The target is the phosphocarrier protein HPr from Bacteroidota.

Target sequence: MISKDYVIYSAAGIHARPATALIKLAKTYQSVISLKKGDKTVRLNSMLNILAMATQAGDTLTVLVEGPDETEAAAAIDTFFTEQLKNL

Starting antibody Fv, numbered sequentially along each chain: VH: EVQLVESGGGLVQPGGSLRLSCAASGFSISNYSIHWVRQAPGKGLEWVASINLIFGFTSYADSVKGRFTISADTSKNTAYLQMNSLRAEDTAVYYCARNIWPTSRWVNLNALAYWGQGTLVTVSS VL: DIQMTQSPSSLSASVGDRVTITCRASQSPSYNSVAWYQQKPGKAPKLLIYSASYLQSGVPSRFSGSRSGTDFTLTISSLQPEDFATYYCQQSGYYSILTFGQGTKVELK

The two are predicted to dock like this:
């Protein structure tokens, strides 16, 4: 299992558009991907669960990845949070 | 303060069974992985089994597959190792250990930051 | 699984010596997934280094880790009396499968 913390700078946080993009990203990999904020952990397979985290600017999210293609999944996740999220 | 306390070790005959417990305090095991690592007298460290409570995965060393079962009870904050069909080569001190916490960079979490003091299992005919 | 070949199996050294211990992985570990442990007789192992080169909290700065390809190195820059112990490397794969090296005993010369 690998993980990385991300500080969320987006003023809108993780709303429906970025949540949709994350679910689509997660579907392309065999690895299981989850988001953790505080004591809440959710799989990247449910729009409702991702939105229920109520992620805001300044929050820290932990991304957790486990599986045979976790290296590839991690690279895609890193691109999402560092490059793509700010445009969504 | 993070603590892990193993119990349930003892003397058992070959073919017998034991259940080890790893009682955790200062953290919730549901947020981590718990590992069993053993050390035969005068020998090195050998990984035995892991449970990842975030994803619900279990993994076993080939030497114990089919004989040992790792489990957890999150309501008791305790992990277990059920050891069946015990052999003389299973004689060791058994440690439970917890993984490290995430950082700002991608990291494999399976470096073992916290260890119990171990429980001795002796399998003799 | 990745196998870890640790060398030397033992060494003798004096206080103040620079000590180097090497582990070779049979395959390249992702994310520098190698850790180093110190163990004293009758005690549980203590984590020194994680992710090949990151110092665990509370570990003295004389300990360092490095990677060159599939070779991983633990270095003690100036050996202290409390550093006489056995040292283990450990690799981790996906699904929490772990592999330890055979260990290196560091003894007082």
């Amino acid at each position: 299992m690998i993980s990385k913390d991300y500080v969320i700078y987006s003023a809108a946080g993780i709303h429906a558009r970025p949540a949709t993009a994350l679910i689509k990203l997660a579907k392309t990999y065999q690895s299981v991907i989850s988001l953790k904020k505080g004591d809440k952990t959710v799989r990247l397979n449910s729009m409702l669960n991702i939105l229920a985290m109520a992620t805001q600017a300044g929050d820290t999210l932990t991304v957790l990845v486990e599986g045979p293609d976790e290296t590839e999944a991690a690279a895609a996740i890193d691109t999402f949070f560092t490059e793509q999220l700010k445009n969504l | 303060e993070v603590q892990l306390v193993e119990s349930g070790g003892g003397l058992v005959q070959p073919g017998g069974s034991l259940r080890l417990s790893c009682a955790a305090s200062g953290f919730s095991i549901s947020n981590y992985s718990i590992h069993w690592v053993r050390q035969a007298p005068g020998k090195g460290l050998e990984w035995v089994a892991s449970i990842n409570l975030i994803f619900g995965f279990t993994s076993y060393a080939d030497s114990v597959k089919g004989r040992f079962t790792i489990s957890a009870d999150t309501s008791k904050n305790t992990a277990y190792l059920q050891m069946n069909s015990l052999r003389a080569e299973d004689t060791a001190v058994y440690y439970c250990a917890r993984n490290i916490w995430p950082t700002s960079r991608w990291v494999n979490l399976n470096a073992l930051a916290y260890w119990g003091q171990g429980t001795l299992v002796t399998v003799s005919s | 699984d990745i196998q870890m070949t640790q060398s030397p199996s033992s060494l003798s050294a004096s206080v103040g010596d620079r000590v180097t211990i090497t582990c070779r992985a049979s395959q390249s570990p992702s994310y520098n997934s190698v850790a180093w442990y110190q163990q004293k007789p009758g005690k549980a192992p203590k984590l020194l280094i994680y992710s090949a080169s990151y110092l665990q909290s509370g570990v003295p700065s004389r300990f360092s880790g490095s990677r060159s390809g599939t070779d991983f190195t633990l270095t003690i820059s100036s050996l202290q009396p409390e550093d006489f112990a056995t040292y283990y490397c450990q690799q981790s794969g996906y699904y929490s499968i772990l592999t330890f090296g055979q260990g290196t005993k560091v003894e007082l010369k």

All structures and changes in binding described here are computed predictions, not measurements.

## Candidate 1: H:N108T

The first replacement was in CDR-H3 (H: and L: mark the antibody's heavy and light chains, and residues without a prefix belong to the target). H:Asn108 only grazed Met1 and Ile2. When H:N108T was introduced into the starting design, predicted binding was greatly weakened, and the starting design remained the current lead.

The variant could not be placed on the target with confidence. Such light contacts hardly explain so large a loss. Asparagine can adopt backbone conformations that β-branched threonine disfavors, so it may have been supporting the loop's shape.

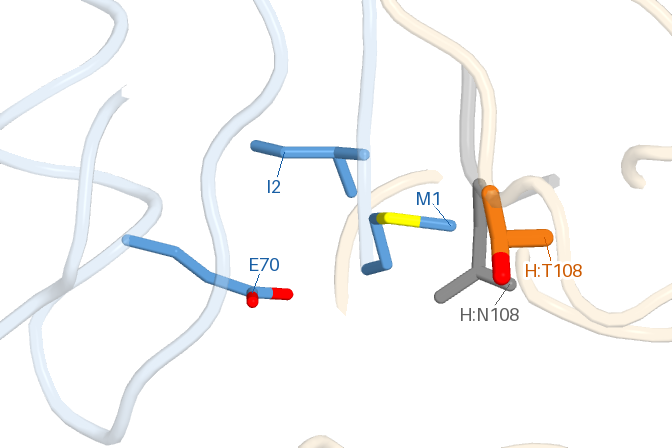
H:N108T near Met1, Ile2 and Glu70, with the old side chain in gray, the new one in orange and target residues in blue. Here and below, any dashes link polar atoms that lie close in one sampled model; the text goes by what most predictions agree on, which may be fewer bonds.

## Candidate 2: H:F55Y

H:Phe55 in CDR-H2 lay against Met1 and two target strands, covering Val32 to Ser34 and Leu64 to Glu66, and formed a backbone hydrogen bond to Arg43. The H:F55Y change barely altered the binder's predicted affinity and was not kept.

The tyrosine still packed against Met1, Val32, Ser34 and Glu66, and it hydrogen-bonded to the Leu64 backbone. However, the Arg43 bond and some packing were lost, as was the contact between L:Tyr95 and Pro68. Gains and losses probably canceled.

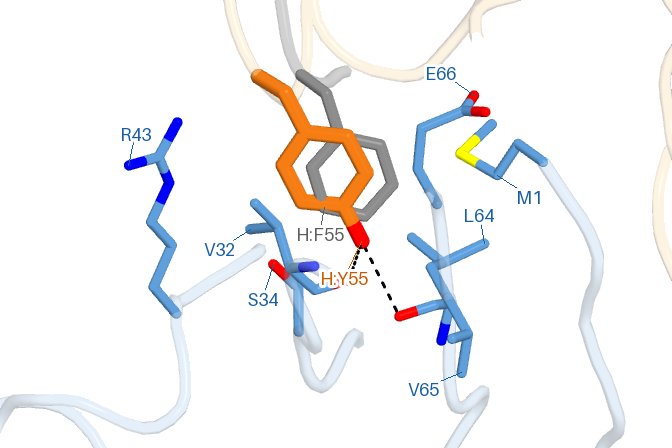
H:F55Y with Met1, Val32, Ser34, Arg43 and Leu64 to Glu66.

## Candidate 3: H:F57Y

Also in CDR-H2, H:Phe57 rested on Glu66. The prediction was that if H:F57Y were introduced, binding would improve, and this variant became the current lead.

The ring stayed against Glu66 and added a hydrogen bond to it, while H:Asn52 stopped packing on Met1. Phenylalanine has no hydrogen-bond donor to offer a carboxylate, so the tyrosine hydroxyl likely supplied a polar partner while preserving the ring's fit.

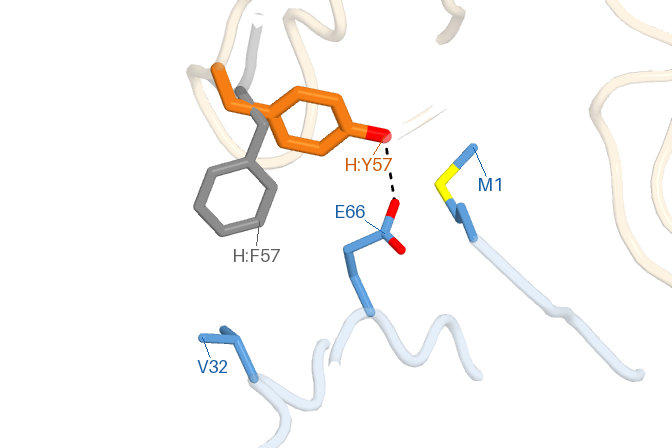
H:F57Y with Met1, Val32 and Glu66.

## Candidate 4: H:N52F

H:Asn52 in CDR-H2 now made only glancing contact with Met1 and Glu66. For variant H:N52F, predicted affinity was lower than for the current lead, so it was dropped.

The phenylalanine packed against Met1, but H:Ile54 lost its own contact there. H:Ile54 and H:Asn31 both picked up contacts with Thr41. A larger hydrophobic residue seems to have disturbed its neighbors, trading one Met1 contact for another.

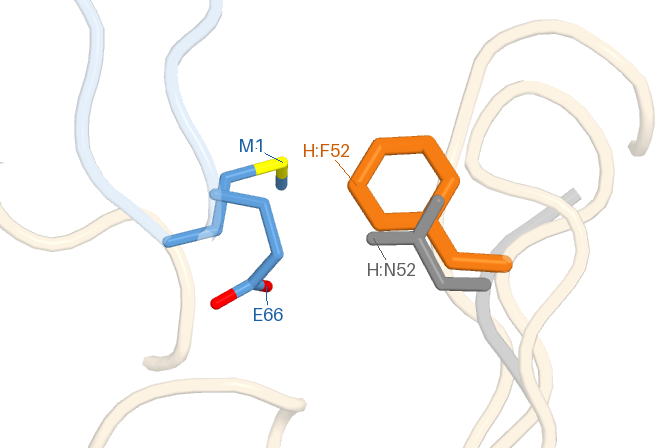
H:N52F beside Met1 and Glu66.

## Candidate 5: H:V107Y

H:Val107 in CDR-H3 shared a backbone-to-backbone hydrogen bond with Ser3, in the target's first strand. The sequence containing H:V107Y was predicted to bind far more loosely and was set aside.

No reliable complex emerged. Tyrosine has the same backbone groups as valine, but a side chain also influences how those groups are presented. Compact, β-branched valine favors an extended conformation, and the bulky ring may have upset the loop's pairing with the strand.

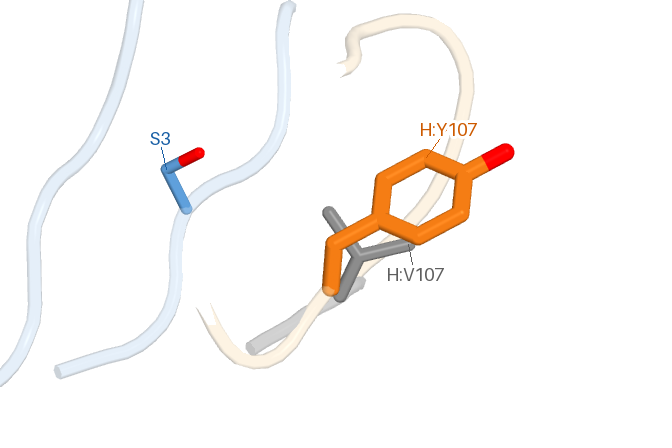
H:V107Y next to Ser3.

## Candidate 6: H:S104E/H:R105G

These two CDR-H3 residues skimmed the same strand, H:Ser104 near Lys4 and Asp5, and H:Arg105 near Ser3 and Lys4. When H:S104E/H:R105G was introduced into the current lead, modelled binding was weakened, and neither replacement was kept.

The glutamate found no lasting partner, and the glycine remained in marginal contact. Nearby, H:Pro102 lost its packing on Thr62, and H:Thr103 lost its backbone hydrogen bond with Asp5. Added flexibility or a negative charge near Asp5 could have loosened this stretch, but the two effects cannot be separated.

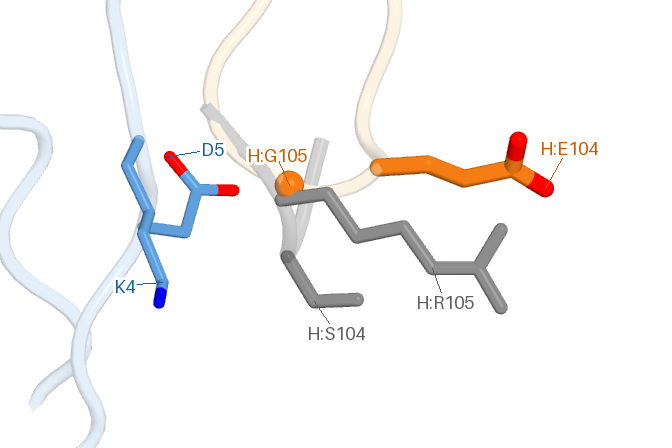
H:S104E/H:R105G alongside Lys4 and Asp5.

## Candidate 7: H:R105K/H:W106N

While H:Arg105 only brushed Ser3 and Lys4, H:Trp106 was nestled between the target's strands and a helix. It packed against Ile2, Ser3, Lys4, Tyr6, Val63, Val65, Ala74 and Ile77, and hydrogen-bonded to Tyr6. The H:R105K/H:W106N change sharply decreased predicted affinity and was discarded.

The binding mode became uncertain. A small, polar asparagine could hardly fill the largely hydrophobic pocket occupied by the indole ring. That makes the missing tryptophan the likelier cause, although neither replacement was tried alone.

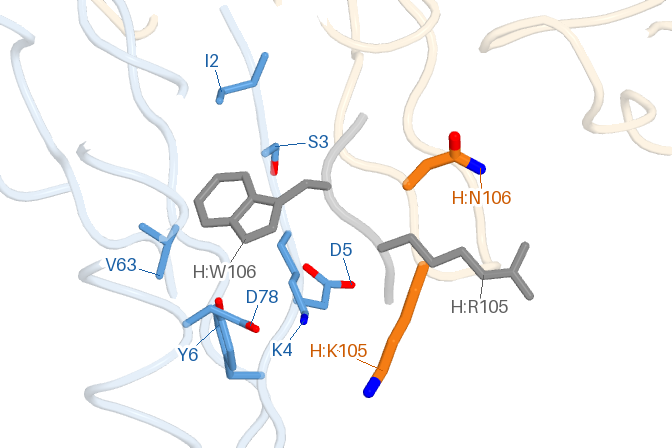
H:R105K/H:W106N laid onto the earlier design's pose, with Ile2 to Tyr6, Val63 and Asp78.

## Candidate 8: H:N31K

In CDR-H1, H:Asn31 packed against Lys36. With H:N31K in the binder, binding was expected to weaken, so the asparagine stayed.

The lysine formed a salt bridge with Asp39 but no longer packed on Lys36. Exposed salt bridges often contribute little, because both charges are already well solvated by water. This one may not have made up for the lost contact.

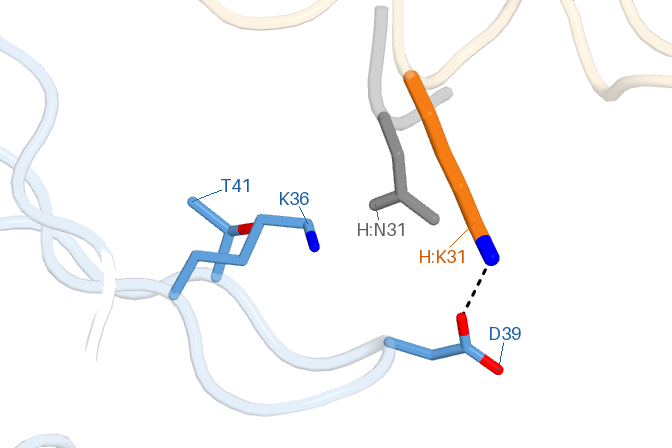
H:N31K among Lys36, Asp39 and Thr41.

## Candidate 9: H:L109G

H:Leu109 in CDR-H3 made a backbone-to-backbone hydrogen bond with Met1 and packed against Met1 and Ser3. Variant H:L109G had lower predicted affinity than the current lead and went no further.

Glycine kept the hydrogen bond but lost the packing, and H:Pro102 came away from Thr62. New contacts appeared between H:Asn31 and Thr41 and between H:Trp101 and Leu64, evidently without compensating. The leucine side chain probably both covered the target's N-terminus and steadied the loop.

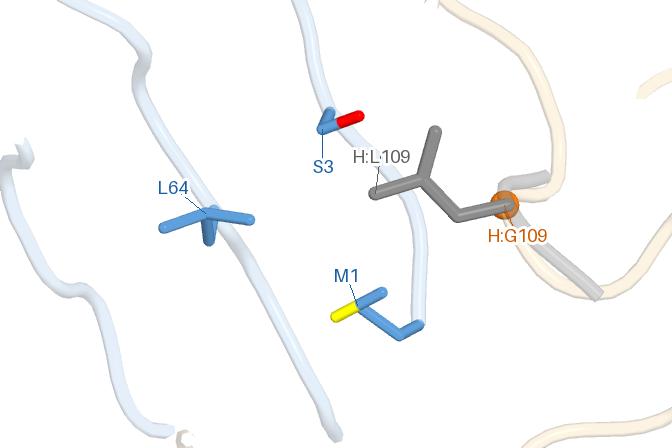
H:L109G with Met1, Ser3 and Leu64.

## Candidate 10: H:I54G

H:Ile54 in CDR-H2 leaned on the hydrophobic pair Met1 and Leu64. The sequence containing H:I54G bound more loosely in the prediction and was not carried forward.

The glycine managed only a faint contact with Arg43. As at H:Leu109, removing an aliphatic side chain likely left nonpolar target surface uncovered.

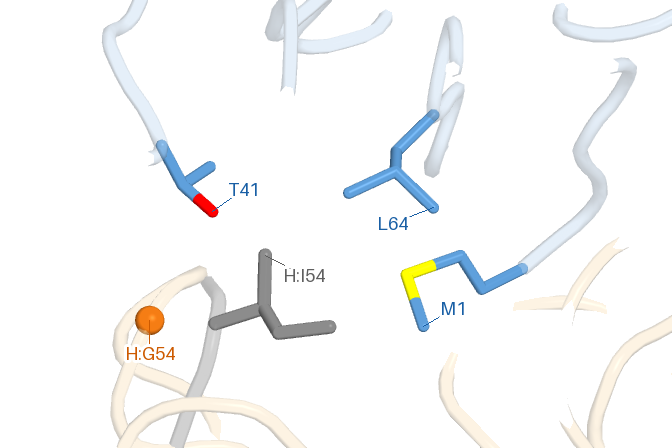
H:I54G with Met1, Thr41 and Leu64.

## Candidate 11: H:N31E/H:N110H

This candidate replaced H:Asn31, which lay against Lys36, and H:Asn110 in CDR-H3, which scarcely reached Met1. When H:N31E/H:N110H was introduced, computed binding was severely weakened, and the current lead was unchanged.

There was no trustworthy pose to interpret. Position H:31 sits near both Lys36 and Asp39, a mixed environment that may not reward either charge. Equally, histidine could have distorted CDR-H3, so the loss cannot be assigned to one replacement.

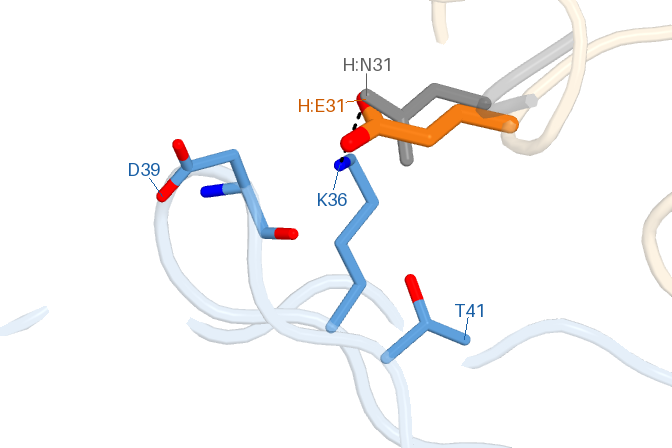
The H:N31E replacement near Lys36, Asp39 and Thr41.

## Candidate 12: H:F55Y/L:Y94L

In the current lead, H:Phe55 packed against Met1, Val32, Ser34 and Leu64 to Glu66, with its backbone bond to Arg43. L:Tyr94 in CDR-L3 covered the loop residues Gly67 and Pro68. The H:F55Y/L:Y94L change increased predicted affinity, and both replacements joined H:F57Y in the current lead.

H:Tyr55 gave up the Arg43 bond and some packing, but hydrogen-bonded to Ser34 and to the backbones of Val32 and Leu64. L:Leu94 packed only against Gly67, and H:Trp106 lost its bond to Tyr6.

The richer polar network is a plausible reason for the gain. However, H:F55Y alone had made little difference before H:F57Y was present, and L:Y94L was never tried separately, so neither can take sole credit.

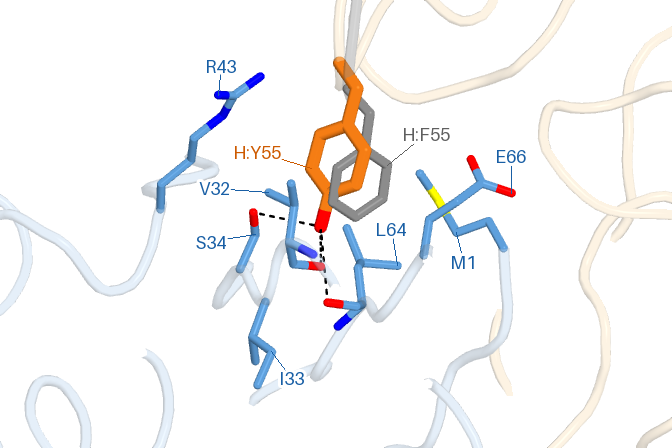
The H:F55Y replacement with Met1, Val32 to Ser34, Arg43, Leu64 and Glu66.

## Candidate 13: H:I29L

H:Ile29 in CDR-H1 had no persistent contact with the target. If H:I29L were introduced, binding was predicted to stay about the same, and the isoleucine was retained.

Leucine did not engage the target either, although the bond between H:Trp106 and Tyr6 reappeared. Exchanging similar side chains away from the interface presumably changed little.

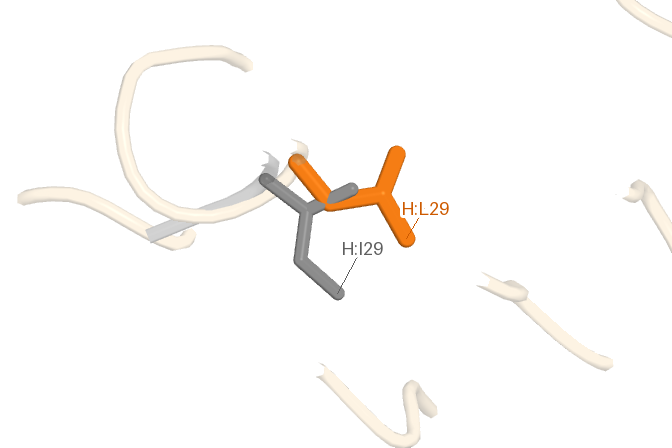
H:I29L, with no target residue close enough to be drawn.

## Candidate 14: H:N52L

H:Asn52 still sat at the fringe of Met1 and Glu66. For variant H:N52L, computed affinity was lower than for the current lead, which stayed in place.

Leucine packed against Met1, and H:Ile54 reached Thr41. Meanwhile, H:Tyr55 lost its bond to Val32, H:Tyr57 its packing on Glu66, and H:Leu109 its packing on Met1. Like phenylalanine earlier, leucine gained a contact at its neighbors' expense, suggesting that small, polar asparagine lets the surrounding residues fit better.

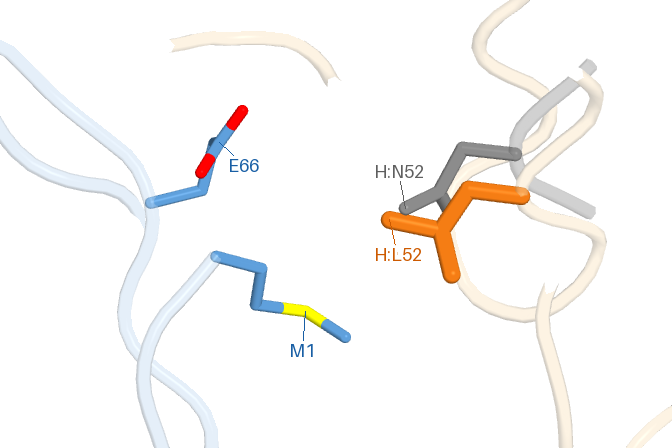
H:N52L beside Met1 and Glu66.

## Candidate 15: H:P102T/L:Y95R

H:Pro102 in CDR-H3 packed against Ser3 and Thr62, while L:Tyr95 in CDR-L3 packed against Glu66 and made a backbone hydrogen bond to it. The sequence containing H:P102T/L:Y95R was predicted to bind much more loosely and was dropped.

Threonine only grazed Ser3. Arginine kept the backbone bond but lost the packing and formed no salt bridge with Glu66. New packing of H:Trp101 on Leu64 and H:Thr103 on Asp5 did not rescue the variant. Losing proline's rigidity, tyrosine's flat surface or both could account for the result.

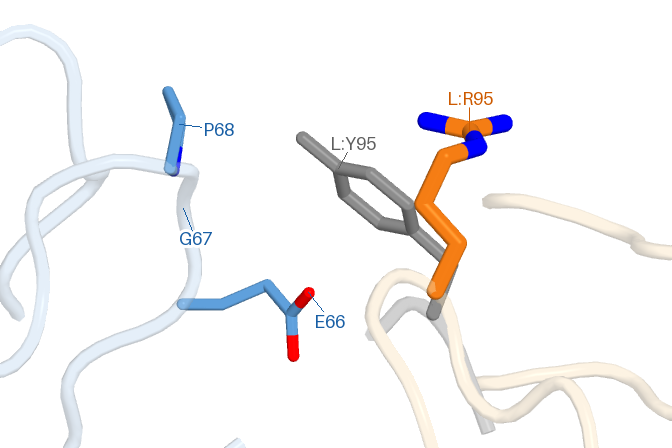
The L:Y95R replacement with Glu66, Gly67 and Pro68.

## Candidate 16: H:W101E

H:Trp101 in CDR-H3 had packed against Lys36 in the starting design but had no stable target contact in the current lead. When H:W101E was introduced, predicted binding was improved, and the replacement was kept.

The glutamate had no stable contact either, and the only addition was L:Leu94 packing against Glu70. The contacts do not explain the gain well, so an indirect effect on loop shape or electrostatics is only a possibility.

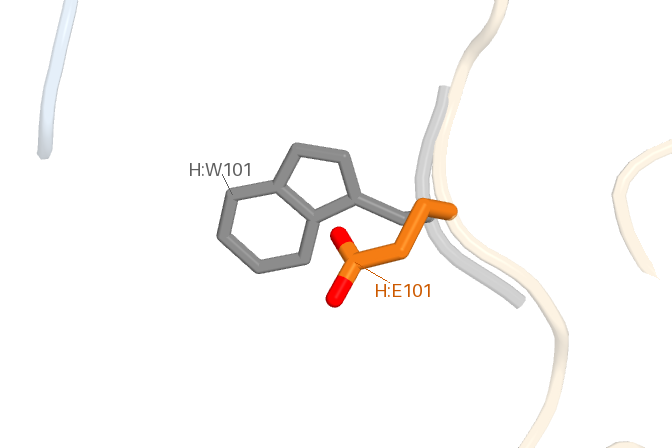
H:W101E, with no target residue near enough to appear.

## The resulting design

The best design overall carried H:F55Y/H:F57Y/H:W101E/L:Y94L. It was predicted to bind far better than the starting antibody, and its interface was modelled with confidence.

Final sequence: VH: EVQLVESGGGLVQPGGSLRLSCAASGFSISNYSIHWVRQAPGKGLEWVASINLIYGYTSYADSVKGRFTISADTSKNTAYLQMNSLRAEDTAVYYCARNIEPTSRWVNLNALAYWGQGTLVTVSS VL: DIQMTQSPSSLSASVGDRVTITCRASQSPSYNSVAWYQQKPGKAPKLLIYSASYLQSGVPSRFSGSRSGTDFTLTISSLQPEDFATYYCQQSGLYSILTFGQGTKVELK

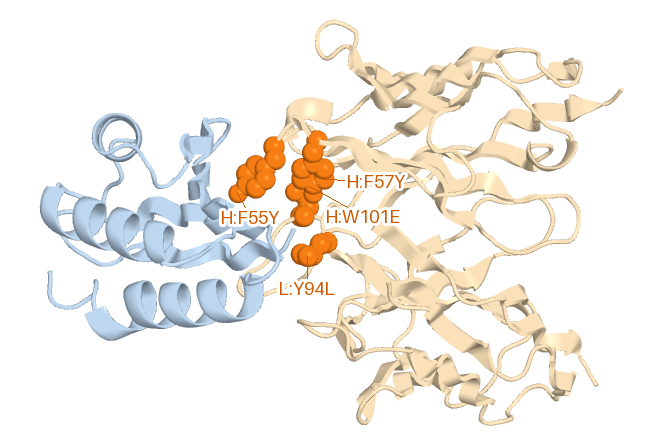
The whole final complex, with the target in pale blue, the binder in pale orange and the side chains that differ from the start as orange spheres.

## What this target wants from a binder

The predictions favor a CDR-H3 that pairs with the target's N-terminal stretch, using the backbones of H:Thr103, H:Val107 and H:Leu109 to bond with Asp5, Ser3 and Met1. They point to a large aromatic residue, H:Trp106, for the pocket lined by Ile2, Tyr6, Val63, Val65, Ala74 and Ile77. Aliphatic side chains are favored at H:54 and H:109, covering Met1 along with Leu64 and Ser3, respectively.

On the neighboring strands, the predictions favor rings that can also hydrogen-bond: H:Tyr57 at Glu66 and, at least in combination with L:Leu94, H:Tyr55 at Val32, Ser34 and Leu64. The light chain completes the modelled interface, with L:Tyr31 on Ile2 and Thr71, L:Leu94 on Gly67 and Glu70, and L:Tyr95 on Glu66. Glutamate is preferred over tryptophan at H:101, for unclear reasons.

The predictions argue against larger hydrophobic residues at H:52, glycine at H:54 or H:109, and lysine at H:31 despite its salt bridge. They also urge caution from H:102 to H:110, where every candidate tried lowered predicted binding, even when the replaced side chains had hardly touched the target.